# Interface chemistry of a minibinder for a UspA domain protein

The target, a UspA domain-containing protein from flowering plants (Mesangiospermae): MGEKPVMVVGLDDSEYSFYALEWTLEHLFRSSPPPFKLLIVHAKPTATSAIGLAGPGGADVLPYVEADLRKISSRIAEKAKKICSAKSVNDVVVEIAEGDARSVLCDAVEKHHASMLVVGSHGYGVLKRAVLGSVSDYCAHHTHCSVMIVKRPKIKA

The starting design, a 67-residue minibinder: MKKPYLSIDGDDIELPESEDKRFVFIIDPDDNKLYVFGYEGDGVLAKIYDLSNLSKPLEVEYIPLLN

Co-folded model of the target and the binder:
Amino acid sequence: MGEKPVMVVGLDDSEYSFYALEWTLEHLFRSSPPPFKLLIVHAKPTATSAIGLAGPGGADVLPYVEADLRKISSRIAEKAKKICSAKSVNDVVVEIAEGDARSVLCDAVEKHHASMLVVGSHGYGVLKRAVLGSVSDYCAHHTHCSVMIVKRPKIKA
Amino acid sequence: MKKPYLSIDGDDIELPESEDKRFVFIIDPDDNKLYVFGYEGDGVLAKIYDLSNLSKPLEVEYIPLLN
Repeated sequence: MGEKPVMVVGLDDSEYSFYALEWTLEHLFRSSPPPFKLLIVHAKPTATSAIGLAGPGGADVLPYVEADLRKISSRIAEKAKKICSAKSVNDVVVEIAEGDARSVLCDAVEKHHASMLVVGSHGYGVLKRAVLGSVSDYCAHHTHCSVMIVKRPKIKA
Repeated sequence: MKKPYLSIDGDDIELPESEDKRFVFIIDPDDNKLYVFGYEGDGVLAKIYDLSNLSKPLEVEYIPLLN
């Protein structure tokens, strides 16, 4: 009976994260029913964190920075929903949480008991320590979760 | 028939049976490769697949755990 494992896809406002989402939908969500429940998570920086090094006058700009961050987050969520709908994946949840990306993603994995976390990466050579010591190692200490890193293809110059 | 698997483009990749194991997957479209890393014994088992043919790995390498 029907409890699917949960997959979390981390999104920010980067081509790398959106490529990872599109790759995931194209290659991992081909069956009907889909093999995972899809949860898309975006970590929004705090307004204070975004301007914490600004010095005097920082408080005066906080409302404008906060409004911009919310606007960016709404745009990310809307784009994510459009991408999913275009691939006929409509049973999707988009969560926005404020904080550091590693903490937000690991908290989401733990909260939802996710079995897989997908993130985008520009990528470099494959080294065991570098791969295992990044987001996957942080999450491994907090949850029982695998990590998938999707590299974006390079564009020929 | 294996319990845990990952399906890519409808092809099943068998994962080792263990509740305690965590895997790292790397998808490299430029090289058309899938890398699968998992803890095994006192190290890491690395499997490299051709994304166009996931029926068996191209390479399998065991990497001892570093201190």

The site centres on a target β-strand that pairs with the binder's third strand through backbone hydrogen bonds to target V147, I149 and K151. One flanking target helix presents W23, H27 and L28, and another presents L132 and A140. All structures and binding effects described here are computed predictions, not measurements.

Each step mutates the template, the best design so far, and is judged against it. Mutated positions always belong to the binder.

## The paired strand and its surroundings

Step 1 combines L6->G, E19->D, D30->N and Y35->F. Binder L6 grazes target L28, M116 and M148, while D30 meets target P153 and the K154 backbone; the others lack stable contacts. The variant is a far poorer predicted binder, with no reliable placement on the target. Glycine may destabilise the first strand, but its effect is not isolated.

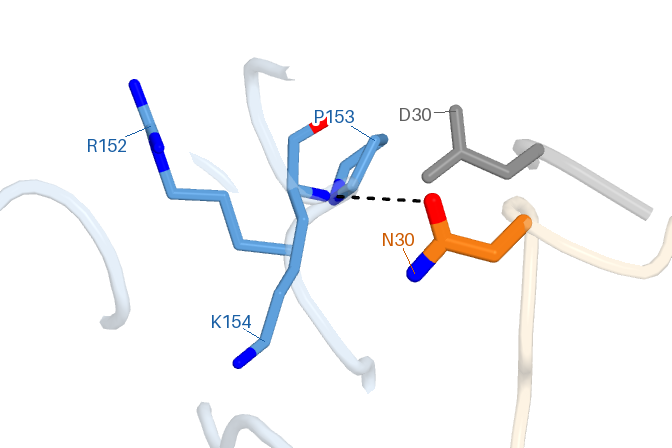
D30->N near target R152, P153 and K154, with the old side chain gray, the new one orange and target residues blue. Throughout, dashed lines are the polar contacts of just the one model drawn; only those that persist from model to model count as bonds in the text.

Step 2 makes L6->R, D20->L, I27->Q and L66->M. Of these, only I27 is firmly engaged, resting against target W23, M148 and V150. A far poorer predicted binder results, and its binding mode is uncertain. Polar side chains at 6 and 27 plausibly suit this hydrophobic surface badly.

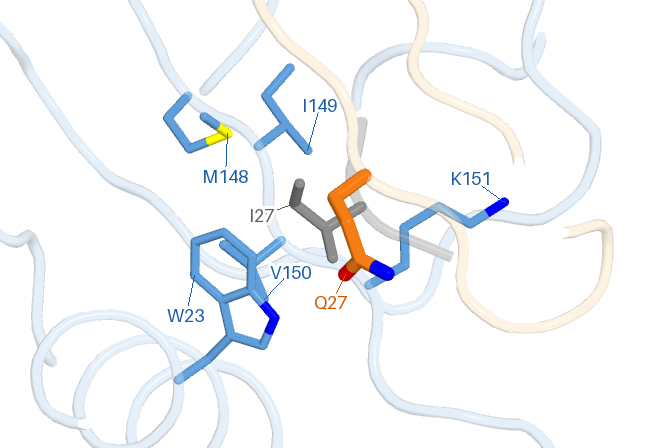
I27->Q with target W23, M148 and V150.

Step 3 pairs K2->P, at a position without target contact, with Y39->R, where tyrosine brushes target L132. This gives a better predicted binder, which becomes the template. R39 only skims target C139, but binder K2's replacement stays clear of the target altogether. Elsewhere, binder R22, F37 and I63 gain target C145, V135 and L132, respectively, while contacts with target A140 and V126 lapse. Subtle repacking may explain the gain.

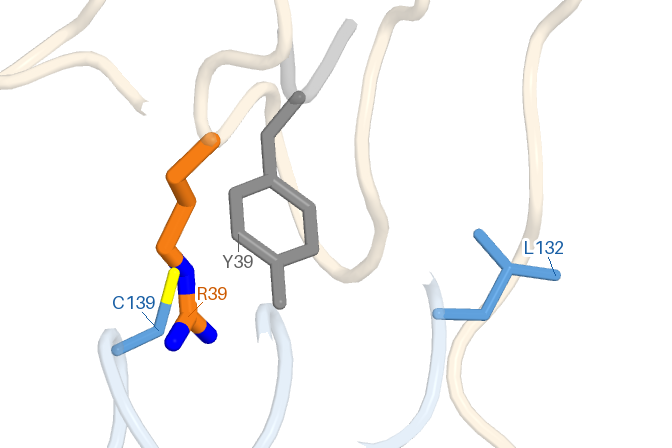
Y39->R near target L132 and C139.

Step 4 introduces D9->M and D30->Y. Binder D9 hydrogen-bonds to target H27 and forms a salt bridge with target R30; D30 bonds to the target's K154 backbone. The result is a much poorer predicted binder. M9 keeps its backbone bond and Y30 still meets target P153, but the other polar interactions disappear, a likely cause of the decline.

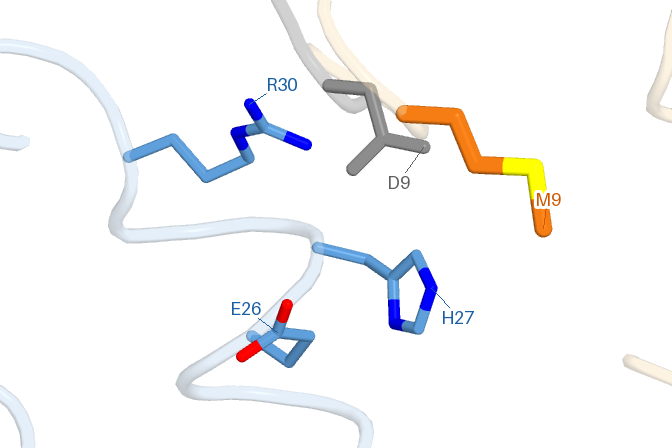
D9->M beside target E26, H27 and R30.

In step 5, M1->S alters the free terminus, and F23->Y alters a residue whose backbone bonds to target S146 and V147. The variant is a better predicted binder, and both mutations are carried forward. Y23 makes the same bonds and S1 makes none, so the contacts do not explain the improvement.

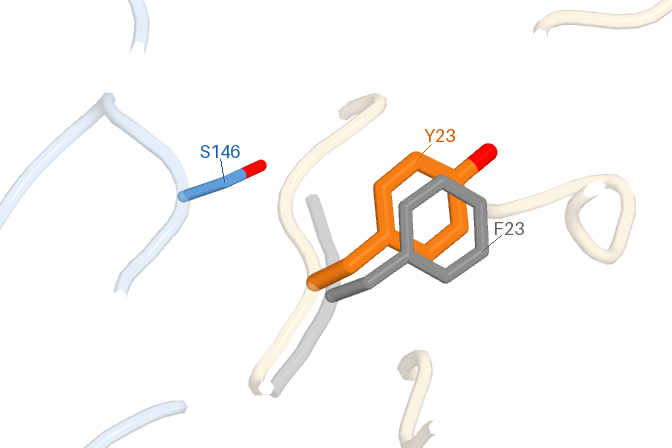
F23->Y next to target S146.

Step 6 tries F25->W, where phenylalanine lies against target M116 and M148, with D30->T beside target P153 and K154. It yields a far poorer predicted binder. W25 retains the old contacts, whereas T30 loses the K154 bond and binder I26 leaves target V131. Either the bulkier ring or the missing carboxylate could be responsible.

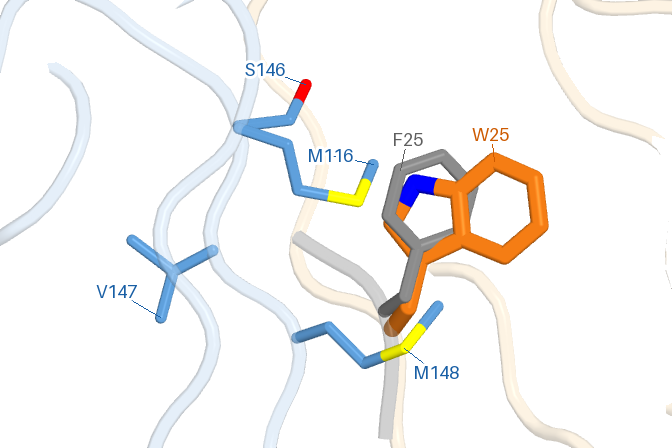
F25->W with target M116, S146, V147 and M148.

Step 7 combines L6->V, Y23->F, F25->P and E59->D. Binder Y23 and F25 pair with the target strand, L6 grazes target M116 and M148, and E59 forms a salt bridge with target K128. This is a much poorer predicted binder that cannot be placed with confidence. Proline lacks the amide hydrogen used in strand pairing, making it the leading suspect.

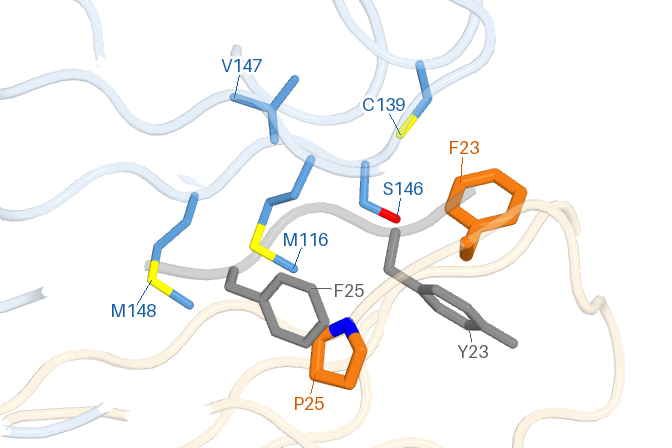
F25->P and Y23->F, laid onto the earlier design's pose, near target M116, V147 and M148.

## The loops and the interface rim

Step 8 makes K21->G, R22->K, G38->A and E40->K. Binder K21 brushes target S146, and R22 contacts target H144, C145 and the T143 backbone; the other two make no lasting contact. A better predicted binder emerges and replaces the template. K22 keeps the packing but bonds to the target's H144 backbone instead. That shift, or glycine's freedom in the loop, may help, although neither is tested alone.

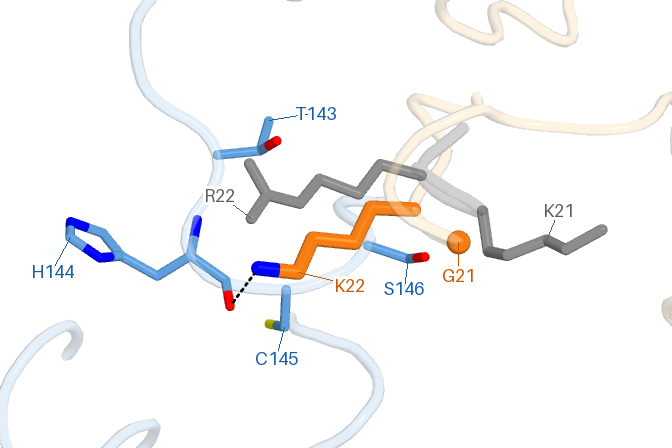
R22->K and K21->G beside target T143, H144, C145 and S146.

Step 9 applies K3->R and E19->D to loop residues that do not engage the target. As a predicted binder, the variant is essentially unchanged. Both replacements preserve charge and stay out of contact, which probably explains the tolerance.

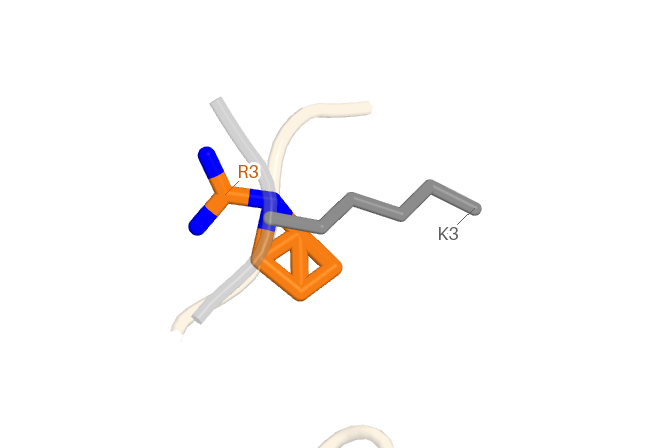
K3->R, with no target residue close enough to draw.

In step 10, I13->V and K33->L alter strand positions that likewise lack target partners. The result is a comparable predicted binder. Neither new residue engages the target, and an added contact between binder I26 and target K151 brings no evident benefit.

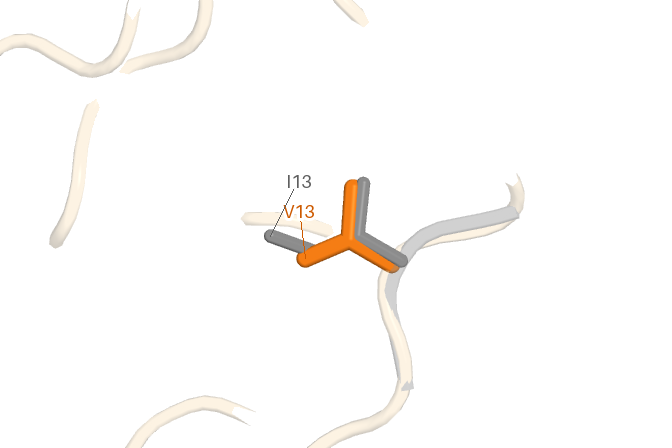
I13->V, with no target residue within drawing range.

Step 11 makes D20->Q and D31->E, replacing loop aspartates without stable contacts. The variant is neither a better nor a poorer predicted binder. E31 grazes target V126, and binder K22, I26 and Y35 pick up target T143, K151 and L127, respectively. These additions apparently contribute little.

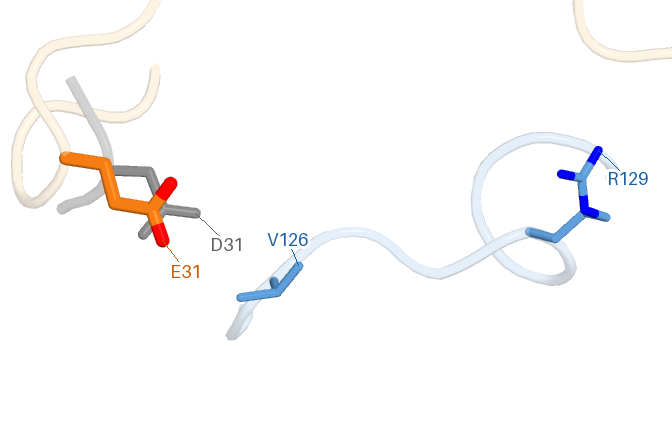
D31->E near target V126 and R129.

## The flanking helices

Step 12 joins D31->Q, at a non-contacting position, to I63->Y, where isoleucine rests on target L132. This predicted binder is on a par with the template, which stays as it is. Y63 keeps that contact and binder Y35 reaches target L127, suggesting that this flank has room for a ring.

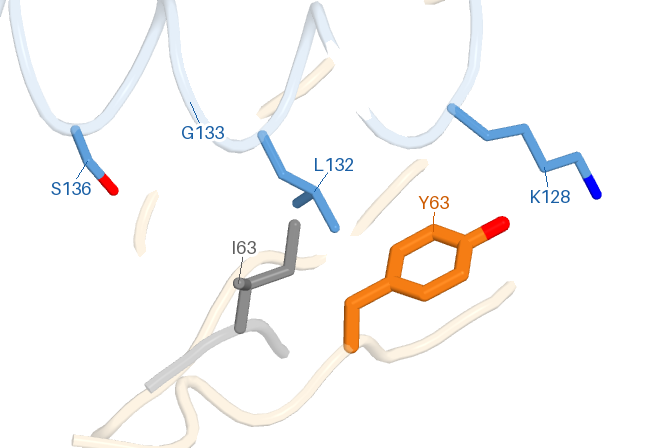
I63->Y with target K128, L132, G133 and S136.

Step 13 introduces I8->Y and R39->E. Binder I8 sits against target W23 and L28, while R39 lightly touches target C139 and A140. Together the mutations give a poorer predicted binder. Y8 exchanges target L28 for H27, and E39 loses contact, despite new contacts elsewhere. An ill-fitting ring or the charge reversal could account for this.

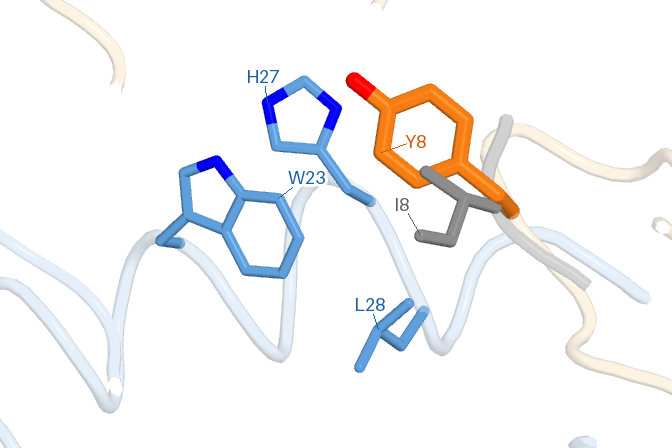
I8->Y against target W23, H27 and L28.

Step 14 tests Y23->H, at the residue bonded to target S146 and V147, with L65->H, where leucine meets target S136. The outcome is a roughly equivalent predicted binder, and neither mutation is kept. H23 preserves the backbone bonds, which seem to matter more than the type of ring. H65 gives up its contact at no apparent cost.

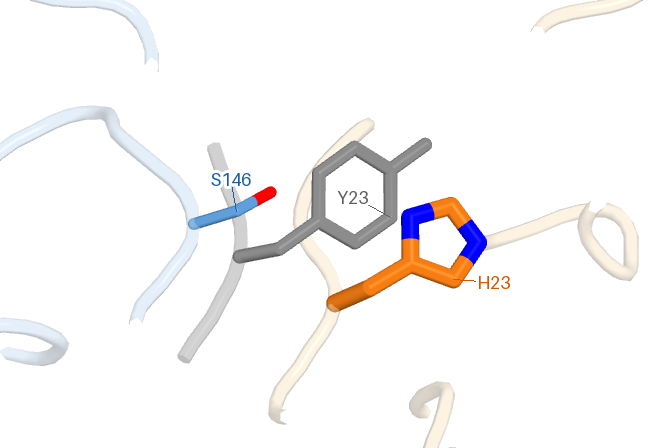
Y23->H beside target S146.

In step 15, I8->P and I63->F replace the isoleucines that touch target W23 and L28 on one flank and L132 on the other. The variant is a far poorer predicted binder. F63 retains target L132 and adds S136, but P8 moves to target R30, and binder D9 detaches from target H27. Since position 63 tolerates tyrosine, distortion by proline is the likelier cause.

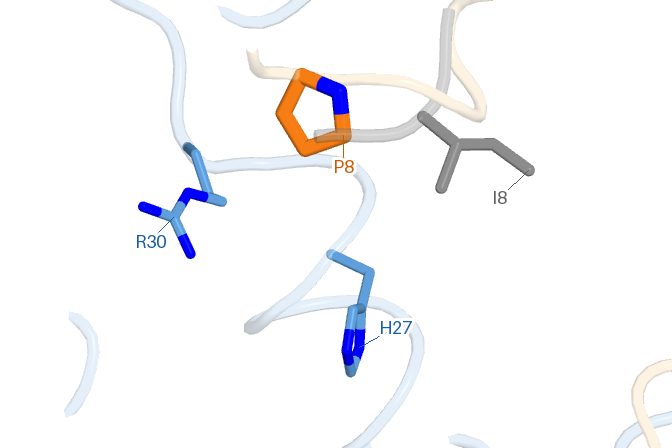
I8->P near target H27 and R30, with the old binder laid onto the new pose.

## The hydrophobic patch around target W23

Step 16 combines D9->E, at the partner of target H27, with I27->T, where isoleucine covers target W23, M148 and V150. A much poorer predicted binder follows. The pose shifts, binder E9 and I8 lose their helix contacts, and T27 keeps only W23 from that patch. Both the longer acid and the smaller, more polar threonine may contribute.

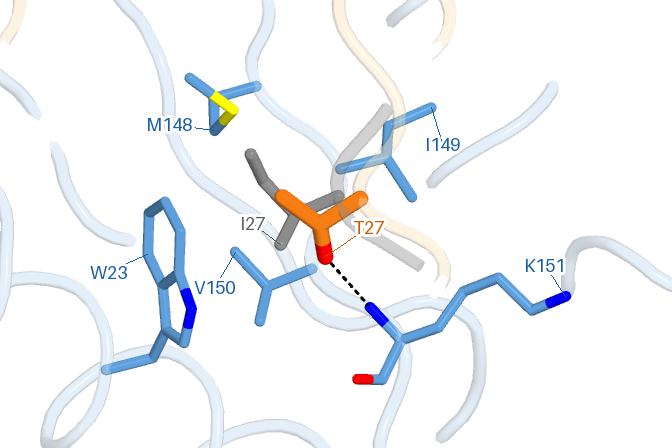
I27->T with target W23, M148, V150 and K151.

Step 17 makes I27->S on the same patch and L65->D at the contact with target S136. This is a poorer predicted binder. In a shifted pose, S27 maintains strand pairing and hydrogen-bonds to target W23 but leaves M148 and V150. Binder P29 loses target Y19, and D65 has no stable contact. Because step 14 tolerates the loss of L65, reduced hydrophobic burial at 27 seems the better explanation.

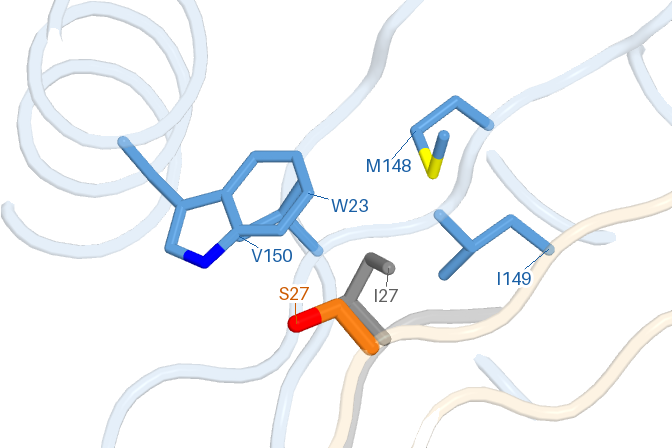
I27->S near target W23, M148, I149 and V150.

Step 18 repeats I27->S and L65->D alongside K22->R and Y23->F, which revert residues touching the target from H144 to V147. Again the variant is a poorer predicted binder. R22 bonds to the target's T143 backbone and F23 keeps its pairing, but S27 still misses target M148 and V150, and binder P29 loses target Y19. The reversions apparently cannot compensate.

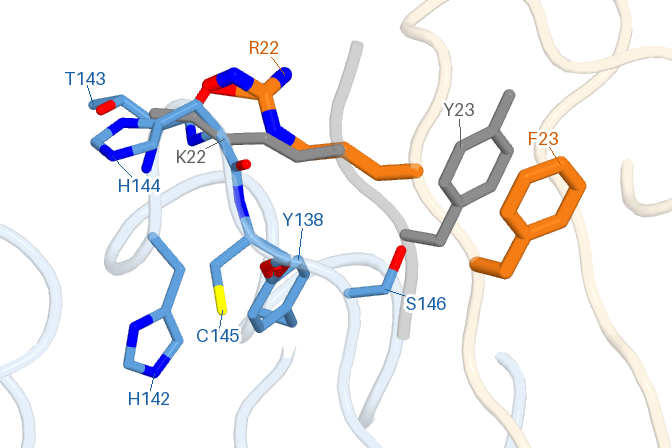
K22->R and Y23->F beside target T143, H144, C145 and S146.

## The complete interface

The best design is the template from step 8, carrying M1->S, K2->P, K21->G, R22->K, F23->Y, G38->A, Y39->R and E40->K. It is a far better predicted binder than the starting design, and its interface is modelled with confidence.

Its sequence: SPKPYLSIDGDDIELPESEDGKYVFIIDPDDNKLYVFARKGDGVLAKIYDLSNLSKPLEVEYIPLLN

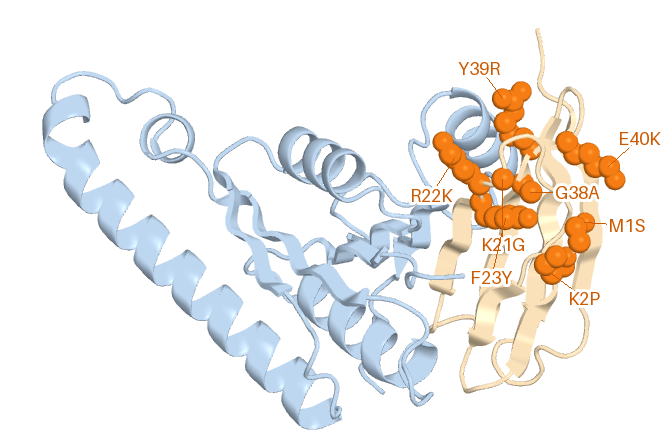
The final complex, with the target pale blue, the binder pale orange and side chains that differ from the start as orange spheres.

The predictions favor a binder whose positions 23, 25 and 27 pair with the target strand. Tyrosine or histidine serves at 23, phenylalanine at 25 covers target M116 and M148, and isoleucine at 27 covers target W23, M148 and V150. A branched aliphatic residue at 8 suits target W23 and L28, and aspartates at 9 and 30 supply hydrogen bonds to target H27 and K154. Binder D28 and P29 engage target K151 and P153 but are never varied.

At the rim, the favored design has lysine at 22 and arginine at 39, although neither is assessed alone, and position 63 accepts isoleucine or tyrosine against target L132. With the caution that every mutation comes in a combination, the predictions argue against proline at 8 or 25, polar residues at 27, and replacing L6, D9 or D30.